An arginine on a loop of the target, a DUF3859 domain-containing protein, faces a cluster of acidic and nonpolar side chains on a 65-residue minibinder. Beside it, a target strand pairs with the binder's first strand. All structures and binding outcomes here are computational predictions, and none has been measured.

Target: MQHFRFATMTVLLLAAGLTQAEVRVQGPVEAGVFISQHRDFQPGERVLTQSNQQIEQTTVVPAKLGTKFGMRYTLTGKTVDGEPLTLLYLTPGVVGADGRRHDKFVVTQKLVPDASRDVMAFEFSENHEVVPGEWHFLLFQGDRKLAEQRFEVR

Starting binder: GEEDEEEWDVSLTEKDREGLSPEDRAQRTIRVRVPKSLGYFSPRLRQLIDAIVDAILAARRRRAQ

Predicted structure:
């Protein structure tokens, strides 16, 4: 009994095929400002980016309405219903229109196995979001940090 | 065909996410497919994308009731 683990290993291998695939960043992380073609951005407009949008690699981000900045990367190990990612945006303190202060934003992101590249970005869509200072983006799966990037917004 | 469309990532505003379920509210982006543009961003393309996003958000708000 102690050495007969075929059925247990078989079940674990099947479950492991669904639960032990760890997401990993493969290759370079592009970090910076997504180059926008829109010139007359107005407050409250949605930021639009083509899936192949060019990124100007930089850690210095313009404090300007309509700016989209962050990281783009290739992820391996994605599976359907795999453990989702946690996207943590640390901010210098975004004060909403209602006066509430947000020192961070946390997003739970389901895996998209068919996506060839994935993005973690923040978009200045409202004037109150345009806060100069250090922004710190961290990407996790569970407790495991996959990527991080600091930006200086000025 | 496959070359007739392009994909755009649409970053949702805080207002866009009002009235959504907690799960939907956490989604900051909607991906849309639109007829391929002439390689440039235009007001007509913006209008089309916004209309698609508005329809998607309306449907999401209805299921959040």
């Amino acid at each position: 009994m102690q050495h007969f683990r075929f059925a247990t290993m078989t079940v674990l291998l099947l479950a492991a095929g669904l639960t032990q695939a760890e997401v990993r960043v493969q290759g370079p992380v592009e970090a910076g400002v997504f180059i926008s073609q829109h010139r007359d951005f107005q407050p409250g407009e949605r930021v639009l980016t083509q899936s192949n949008q060019q990124i100007e690699q930089t850690t210095v981000v313009p404090a300007k309405l309509g700016t989209k900045f962050g990281m783009r990367y290739t992820l391996t190990g994605k599976t359907v219903d795999g453990e989702p990612l946690t996207l943590l945006y640390l901010t210098p303190g975004v004060v909403g229109a209602d006066g509430r202060r947000h020192d961070k934003f946390v997003v739970t992101q389901k895996l998209v196995p068919d996506a060839s590249r994935d993005v973690m970005a923040f978009e200045f869509s409202e004037n109150h979001e345009v806060v100069p200072g250090e922004w710190h983006f961290l990407l996790f799966q569970g407790d495991r940090k996959l990527a991080e990037q600091r930006f200086e917004v000025r | 065909g496959e070359e007739d469309e392009e994909e755009w990532d649409v970053s949702l505003t805080e207002k866009d996410r009002e009235g959504l379920s907690p799960e939907d509210r956490a989604q900051r982006t909607i991906r849309v497919r639109v007829p391929k543009s002439l390689g440039y961003f235009s007001p007509r393309l913006r209008q089309l994308i916004d209309a698609i996003v508005d329809a998607i958000l309306a449907a999401r708000r209805r299921r959040a009731q």

Each design changes the parent, the best binder so far. Changed residues always belong to the binder, and their contact partners to the target. Both chains have an R46, the target's being the loop arginine.

## Design 1

V10->F alters a strand residue resting on target R46 and L48. R46->H replaces a helix 2 arginine that touches L48 and hydrogen-bonds to the backbone of target R46. The pair ranks far worse, with no reliable pose. Phenylalanine may crowd the site, or histidine may fall short.

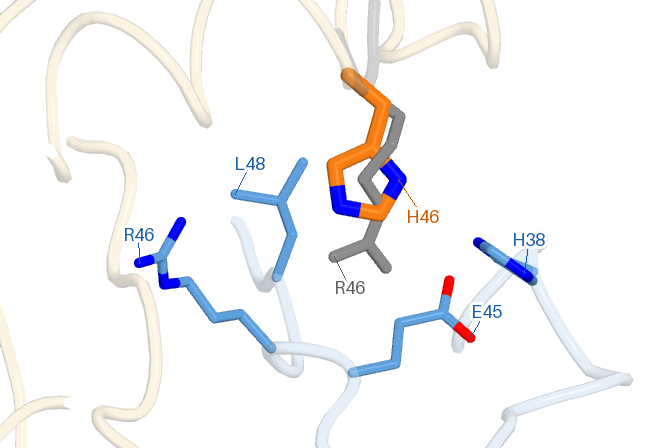
Binder R46->H near target H38, E45, R46 and L48, with the old side chain gray, the new one orange and target residues blue. Dashes in these pictures mark polar contacts in a single prediction; the text follows the consensus of the predictions, so the two can differ.

## Design 2

D16->A removes a loop salt bridge to target R46, while R46->W puts a bulky ring in helix 2, where arginine meets L48. The calculation strongly disfavors this design and cannot place it confidently. Lost charge pairing and added bulk are both plausible causes.

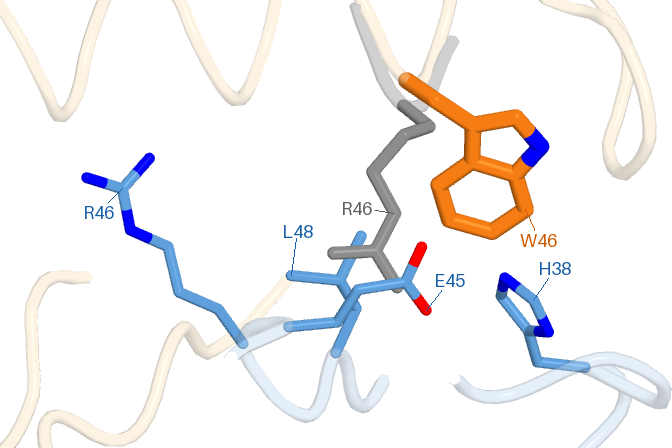
Binder R46->W, overlaid on the parent's pose, near target H38, E45, R46 and L48.

## Design 3

D9->G changes a strand residue paired backbone to backbone with target T49, and V53->K a helix residue lying against target R46. The result ranks much lower, and its pose is uncertain. Glycine may loosen the strand, and lysine may repel the arginine.

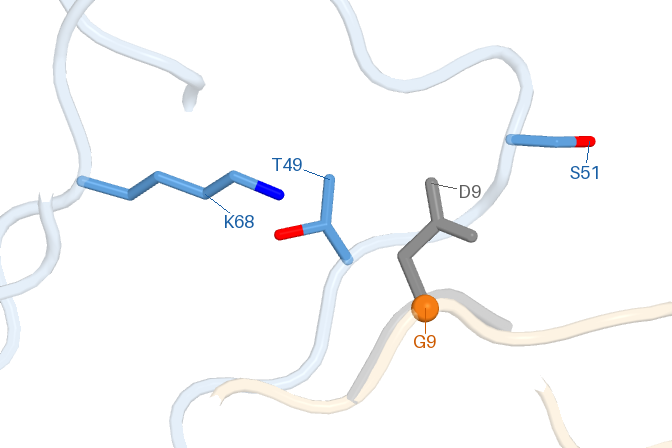
D9->G, overlaid on the parent's pose, near target T49, S51 and K68.

## Design 4

D9->S and V10->L alter the strand along target T49, R46 and L48, while D16->T and D54->P remove salt bridges to target R46. This combination is heavily disfavored, and no dependable complex emerges. Besides the lost charges, proline probably disturbs helix 2.

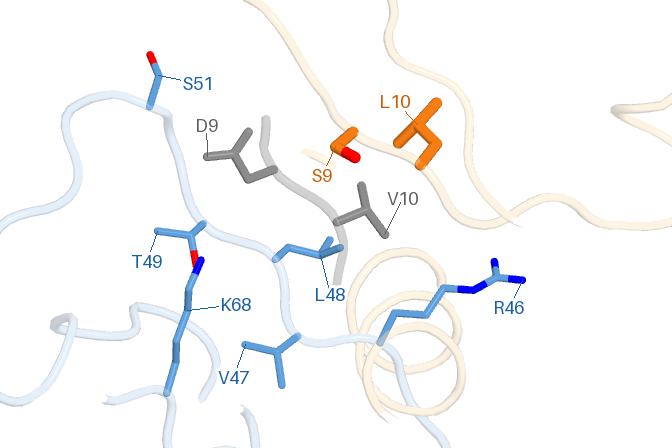
D9->S and V10->L, overlaid on the parent's pose, beside target R46 through T49.

## Design 5

The changes are D9->E, paired with target T49; A26->M, grazing V107 from helix 1; D50->T, salt-bridged and hydrogen-bonded to target R46; and V53->L, resting on that arginine. The ranking is essentially unchanged, so the parent stays.

E9 keeps the pairing and adds a salt bridge to K68, M26 meets V106, and L53 still covers the arginine. T50 only brushes it, and binder R46 loses its hydrogen bond. Gains and losses may cancel.

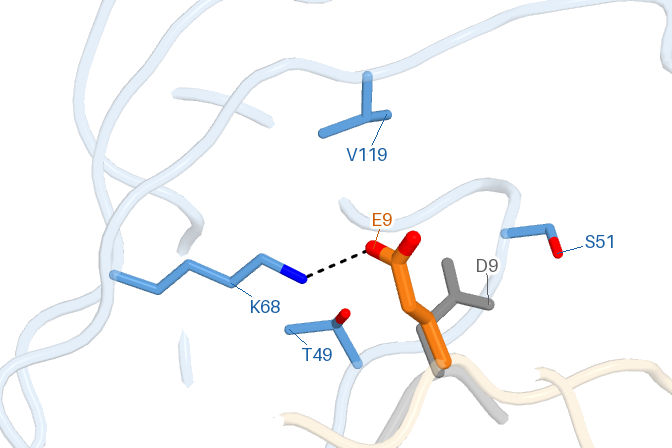
D9->E near target T49, S51 and K68.

## Design 6

S11->A removes a hydroxyl bonded to target E123, from a strand residue that also pairs with V47. E14->D shortens a loop residue that grazes H128. The design ranks far better and becomes the parent.

A11 retains the backbone pairing and packs against V47 and E123. D14 hydrogen-bonds to H128, lies against E126 and forms a backbone hydrogen bond with it. These contacts may outweigh repulsion from nearby E126 and E129, although neither change is tested alone.

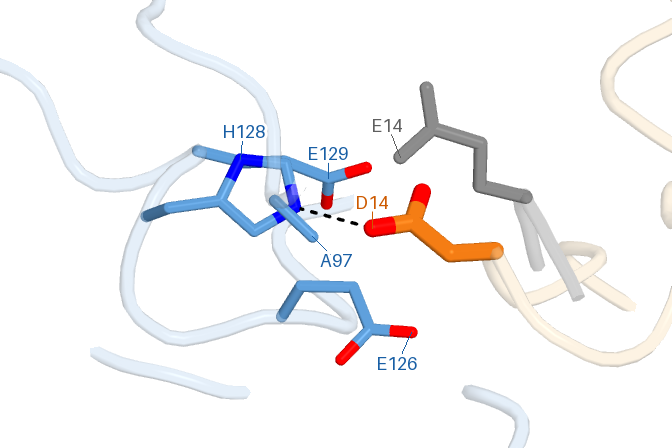
E14->D near target E126, H128 and E129.

## Design 7

K15->R alters a loop residue with no lasting target contact. R46->V replaces the binder arginine, which in this parent salt-bridges to target E45 and touches L48. The ranking falls steeply, and the pose is unresolved. Valine lacks both the charge and the reach, the likelier explanation.

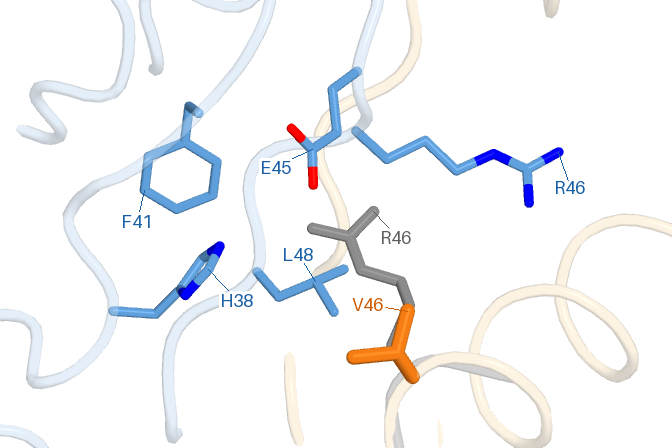
Binder R46->V, overlaid on the parent's pose, near target H38, E45 and L48.

## Design 8

In the loop, L12->R changes a residue grazing target S125, and T13->Y one packed on G44 and target R46. In helix 2, R46->E and I49->V alter residues touching L48. The set is strongly disfavored, with no convincing placement. Among several possible causes, glutamate would repel E45, the binder arginine's former partner.

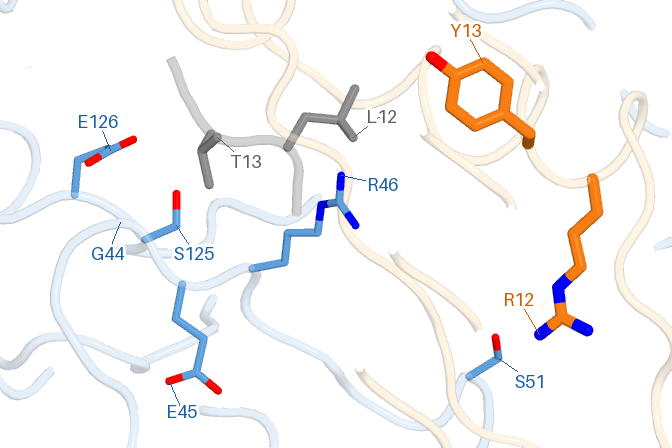
T13->Y and L12->R, overlaid on the parent's pose, near target G44, R46 and S125.

## Design 9

E7->I and D9->N alter residues paired with target S51 and T49, the aspartate now also salt-bridging to K68. R17->L removes a loop salt bridge to E129, and I49->F enlarges a contact with L48. Together they rank far lower, leaving the binding mode uncertain. Lost charge pairs or crowding at L48 could be responsible.

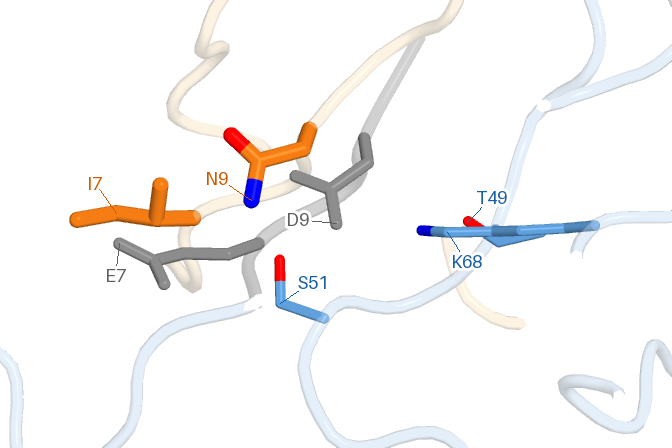
D9->N and E7->I, overlaid on the parent's pose, near target T49, S51 and K68.

## Design 10

W8->Y alters a ring covering target L48, T49 and Q50, and A11->N a side chain against V47 and E123. F41->L changes a loop contact with H38, and D50->Q neutralizes a partner of target R46. The calculation ranks this much worse.

Y8 no longer reaches L48, and L41 makes only glancing contacts. N11 adds hydrogen bonds to V47 and K68, Q50 of the binder bonds to target R46, and binder E23 gains a salt bridge to K110. However, D9 loses K68 and D14 its backbone bond to E126, suggesting that the new bonds come at the expense of fit.

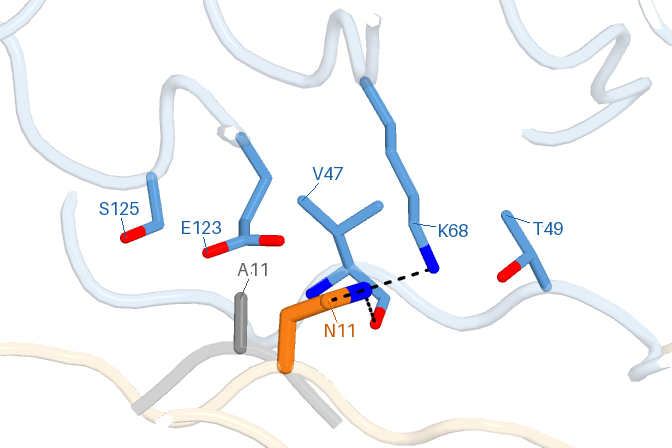
A11->N near target V47, K68 and E123.

## Design 11

D9->E and A11->L lengthen strand residues facing target K68 and E123, respectively. D14->L replaces the partner of H128, and D50->N neutralizes a partner of target R46. The design drops far below the parent and has no trustworthy pose. Since E9 is tolerated in design 5, the leucines are reasonable suspects.

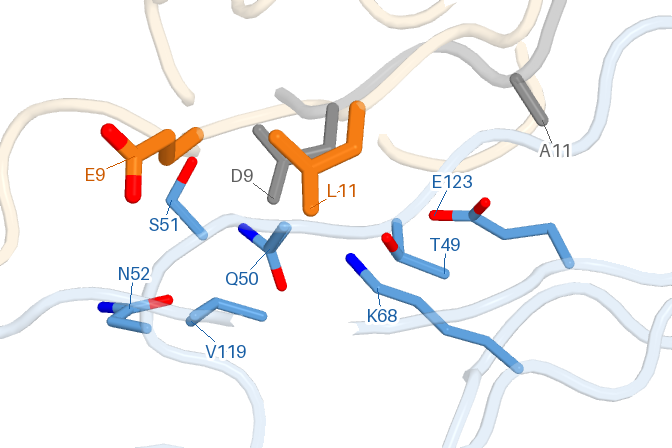
A11->L and D9->E, overlaid on the parent's pose, near target T49, K68 and E123.

## Design 12

L12->I and L57->A alter light contacts with target S125 and R46. R31->Q replaces a second-strand residue hydrogen-bonded to S51, and D50->S another partner of target R46. Here the calculation gives a much lower rank and no settled complex. Several small losses may add up, but their contributions cannot be separated.

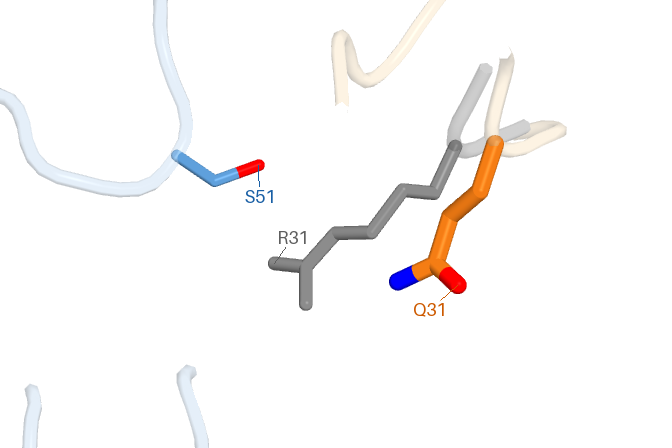
R31->Q, overlaid on the parent's pose, near target S51.

## Design 13

A11->L enlarges the side chain against target V47 and E123, while K15->A trims one without a steady partner. The pair is strongly disfavored.

L11 keeps its contacts and reaches S125, and A15 remains free. Elsewhere, D14 loses its backbone bond to E126 and binder R28 leaves V107. Leucine may wedge the chains apart, consistent with the low rank of every design that enlarges A11, though K15->A could contribute.

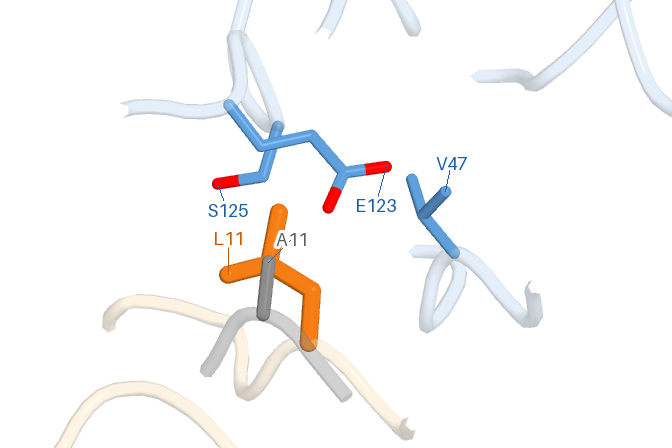
A11->L near target V47, E123 and S125.

## Design 14

S37->D in a loop and L48->F in helix 2 change binder residues without stable target contacts. F41->L alters the contact with H38, and D50->N removes a salt bridge to target R46. The calculation strongly favors this design, making it the new parent.

L41 packs on both H38 and target L48, while binder R46 leaves L48 and hydrogen-bonds to H38. N50 holds target R46 through a hydrogen bond, and D37 and F48 still have no steady partners. Repacking around H38 may explain the gain, but F41->L and D50->N each also occur in disfavored designs, so context appears to matter.

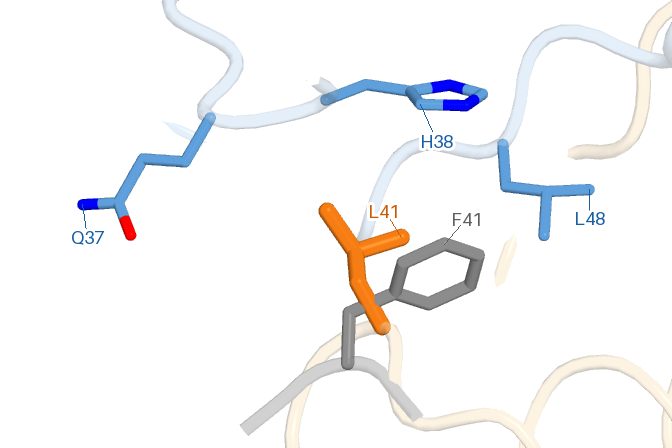
F41->L near target Q37, H38 and L48.

## Design 15

D14->V replaces the partner of target H128, and Y40->L a loop ring against Q37 and Q50. L41->N and R46->H alter residues packed on H38. This ranks far worse, and no clear pose is found. Disturbing both the H128 and H38 patches probably costs too much.

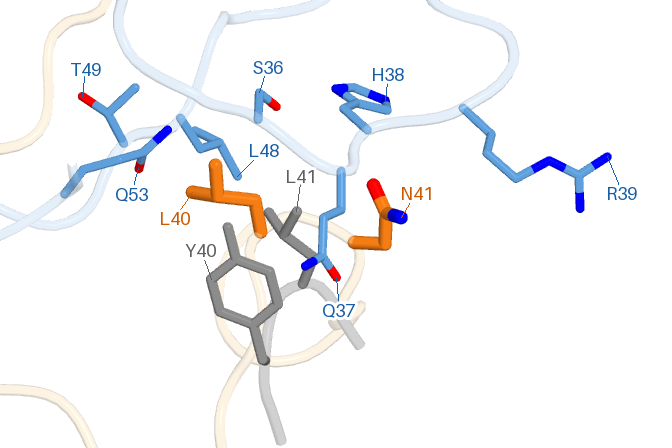
Y40->L and L41->N, overlaid on the parent's pose, near target Q37, H38 and L48.

## Design 16

E7->M alters a residue paired with target S51, and D14->N one bonded to E126 and H128. A26->N changes a light contact with V106 and V107, and R28->F a side chain against Y89, V107 and F122. The outcome is a much lower rank.

M7 keeps its pairing, and both it and D9 gain hydrogen bonds to S51. N26 remains peripheral, but N14 merely skims H128 and E129, and F28 retains only V107. Those losses probably dominate.

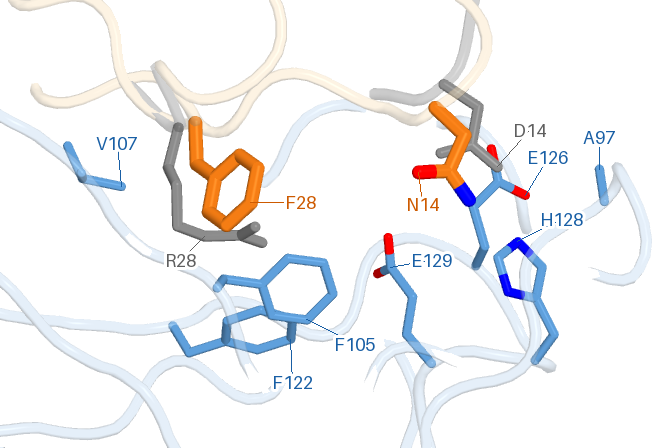
R28->F and D14->N near target V107, F122, E126 and H128.

## What the predictions favor

Design 14 is the best overall, ranking far above the start with a confidently predicted interface. It carries S11->A, E14->D, S37->D, F41->L, L48->F and D50->N.

Final binder: GEEDEEEWDVALTDKDREGLSPEDRAQRTIRVRVPKDLGYLSPRLRQFINAIVDAILAARRRRAQ

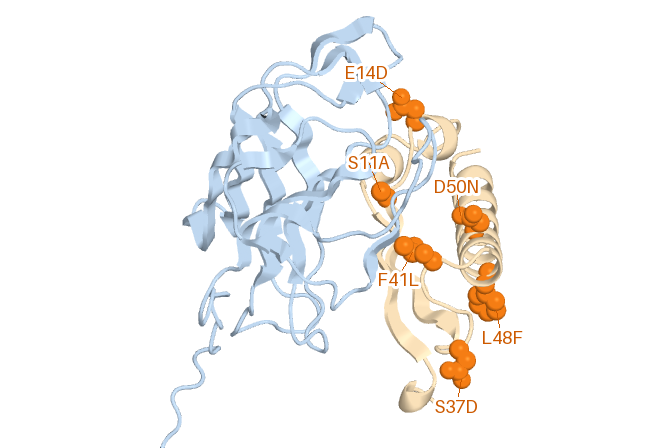
The final complex, with the target pale blue, the binder pale orange and side chains that differ from the start as orange spheres.

The predictions favor a strand paired with target V47, T49 and S51, carrying tryptophan at binder position 8, an acid at 9 facing K68, valine at 10 and a small residue at 11. Target R46 is best surrounded by acidic D16 and D54, nonpolar V10 and V53, and a hydrogen-bonding residue at 50 that need not be charged. Binder D14 suits H128, R28 spans Y89, V107 and F122, and L41, R46 and I49 cover the H38 and L48 patch.

Designs that enlarge A11, replace D14 or binder R46, neutralize D9 or D16, or put lysine at 53 or proline at 54 all rank much lower. Because these changes always come with others, each is a feature to avoid provisionally.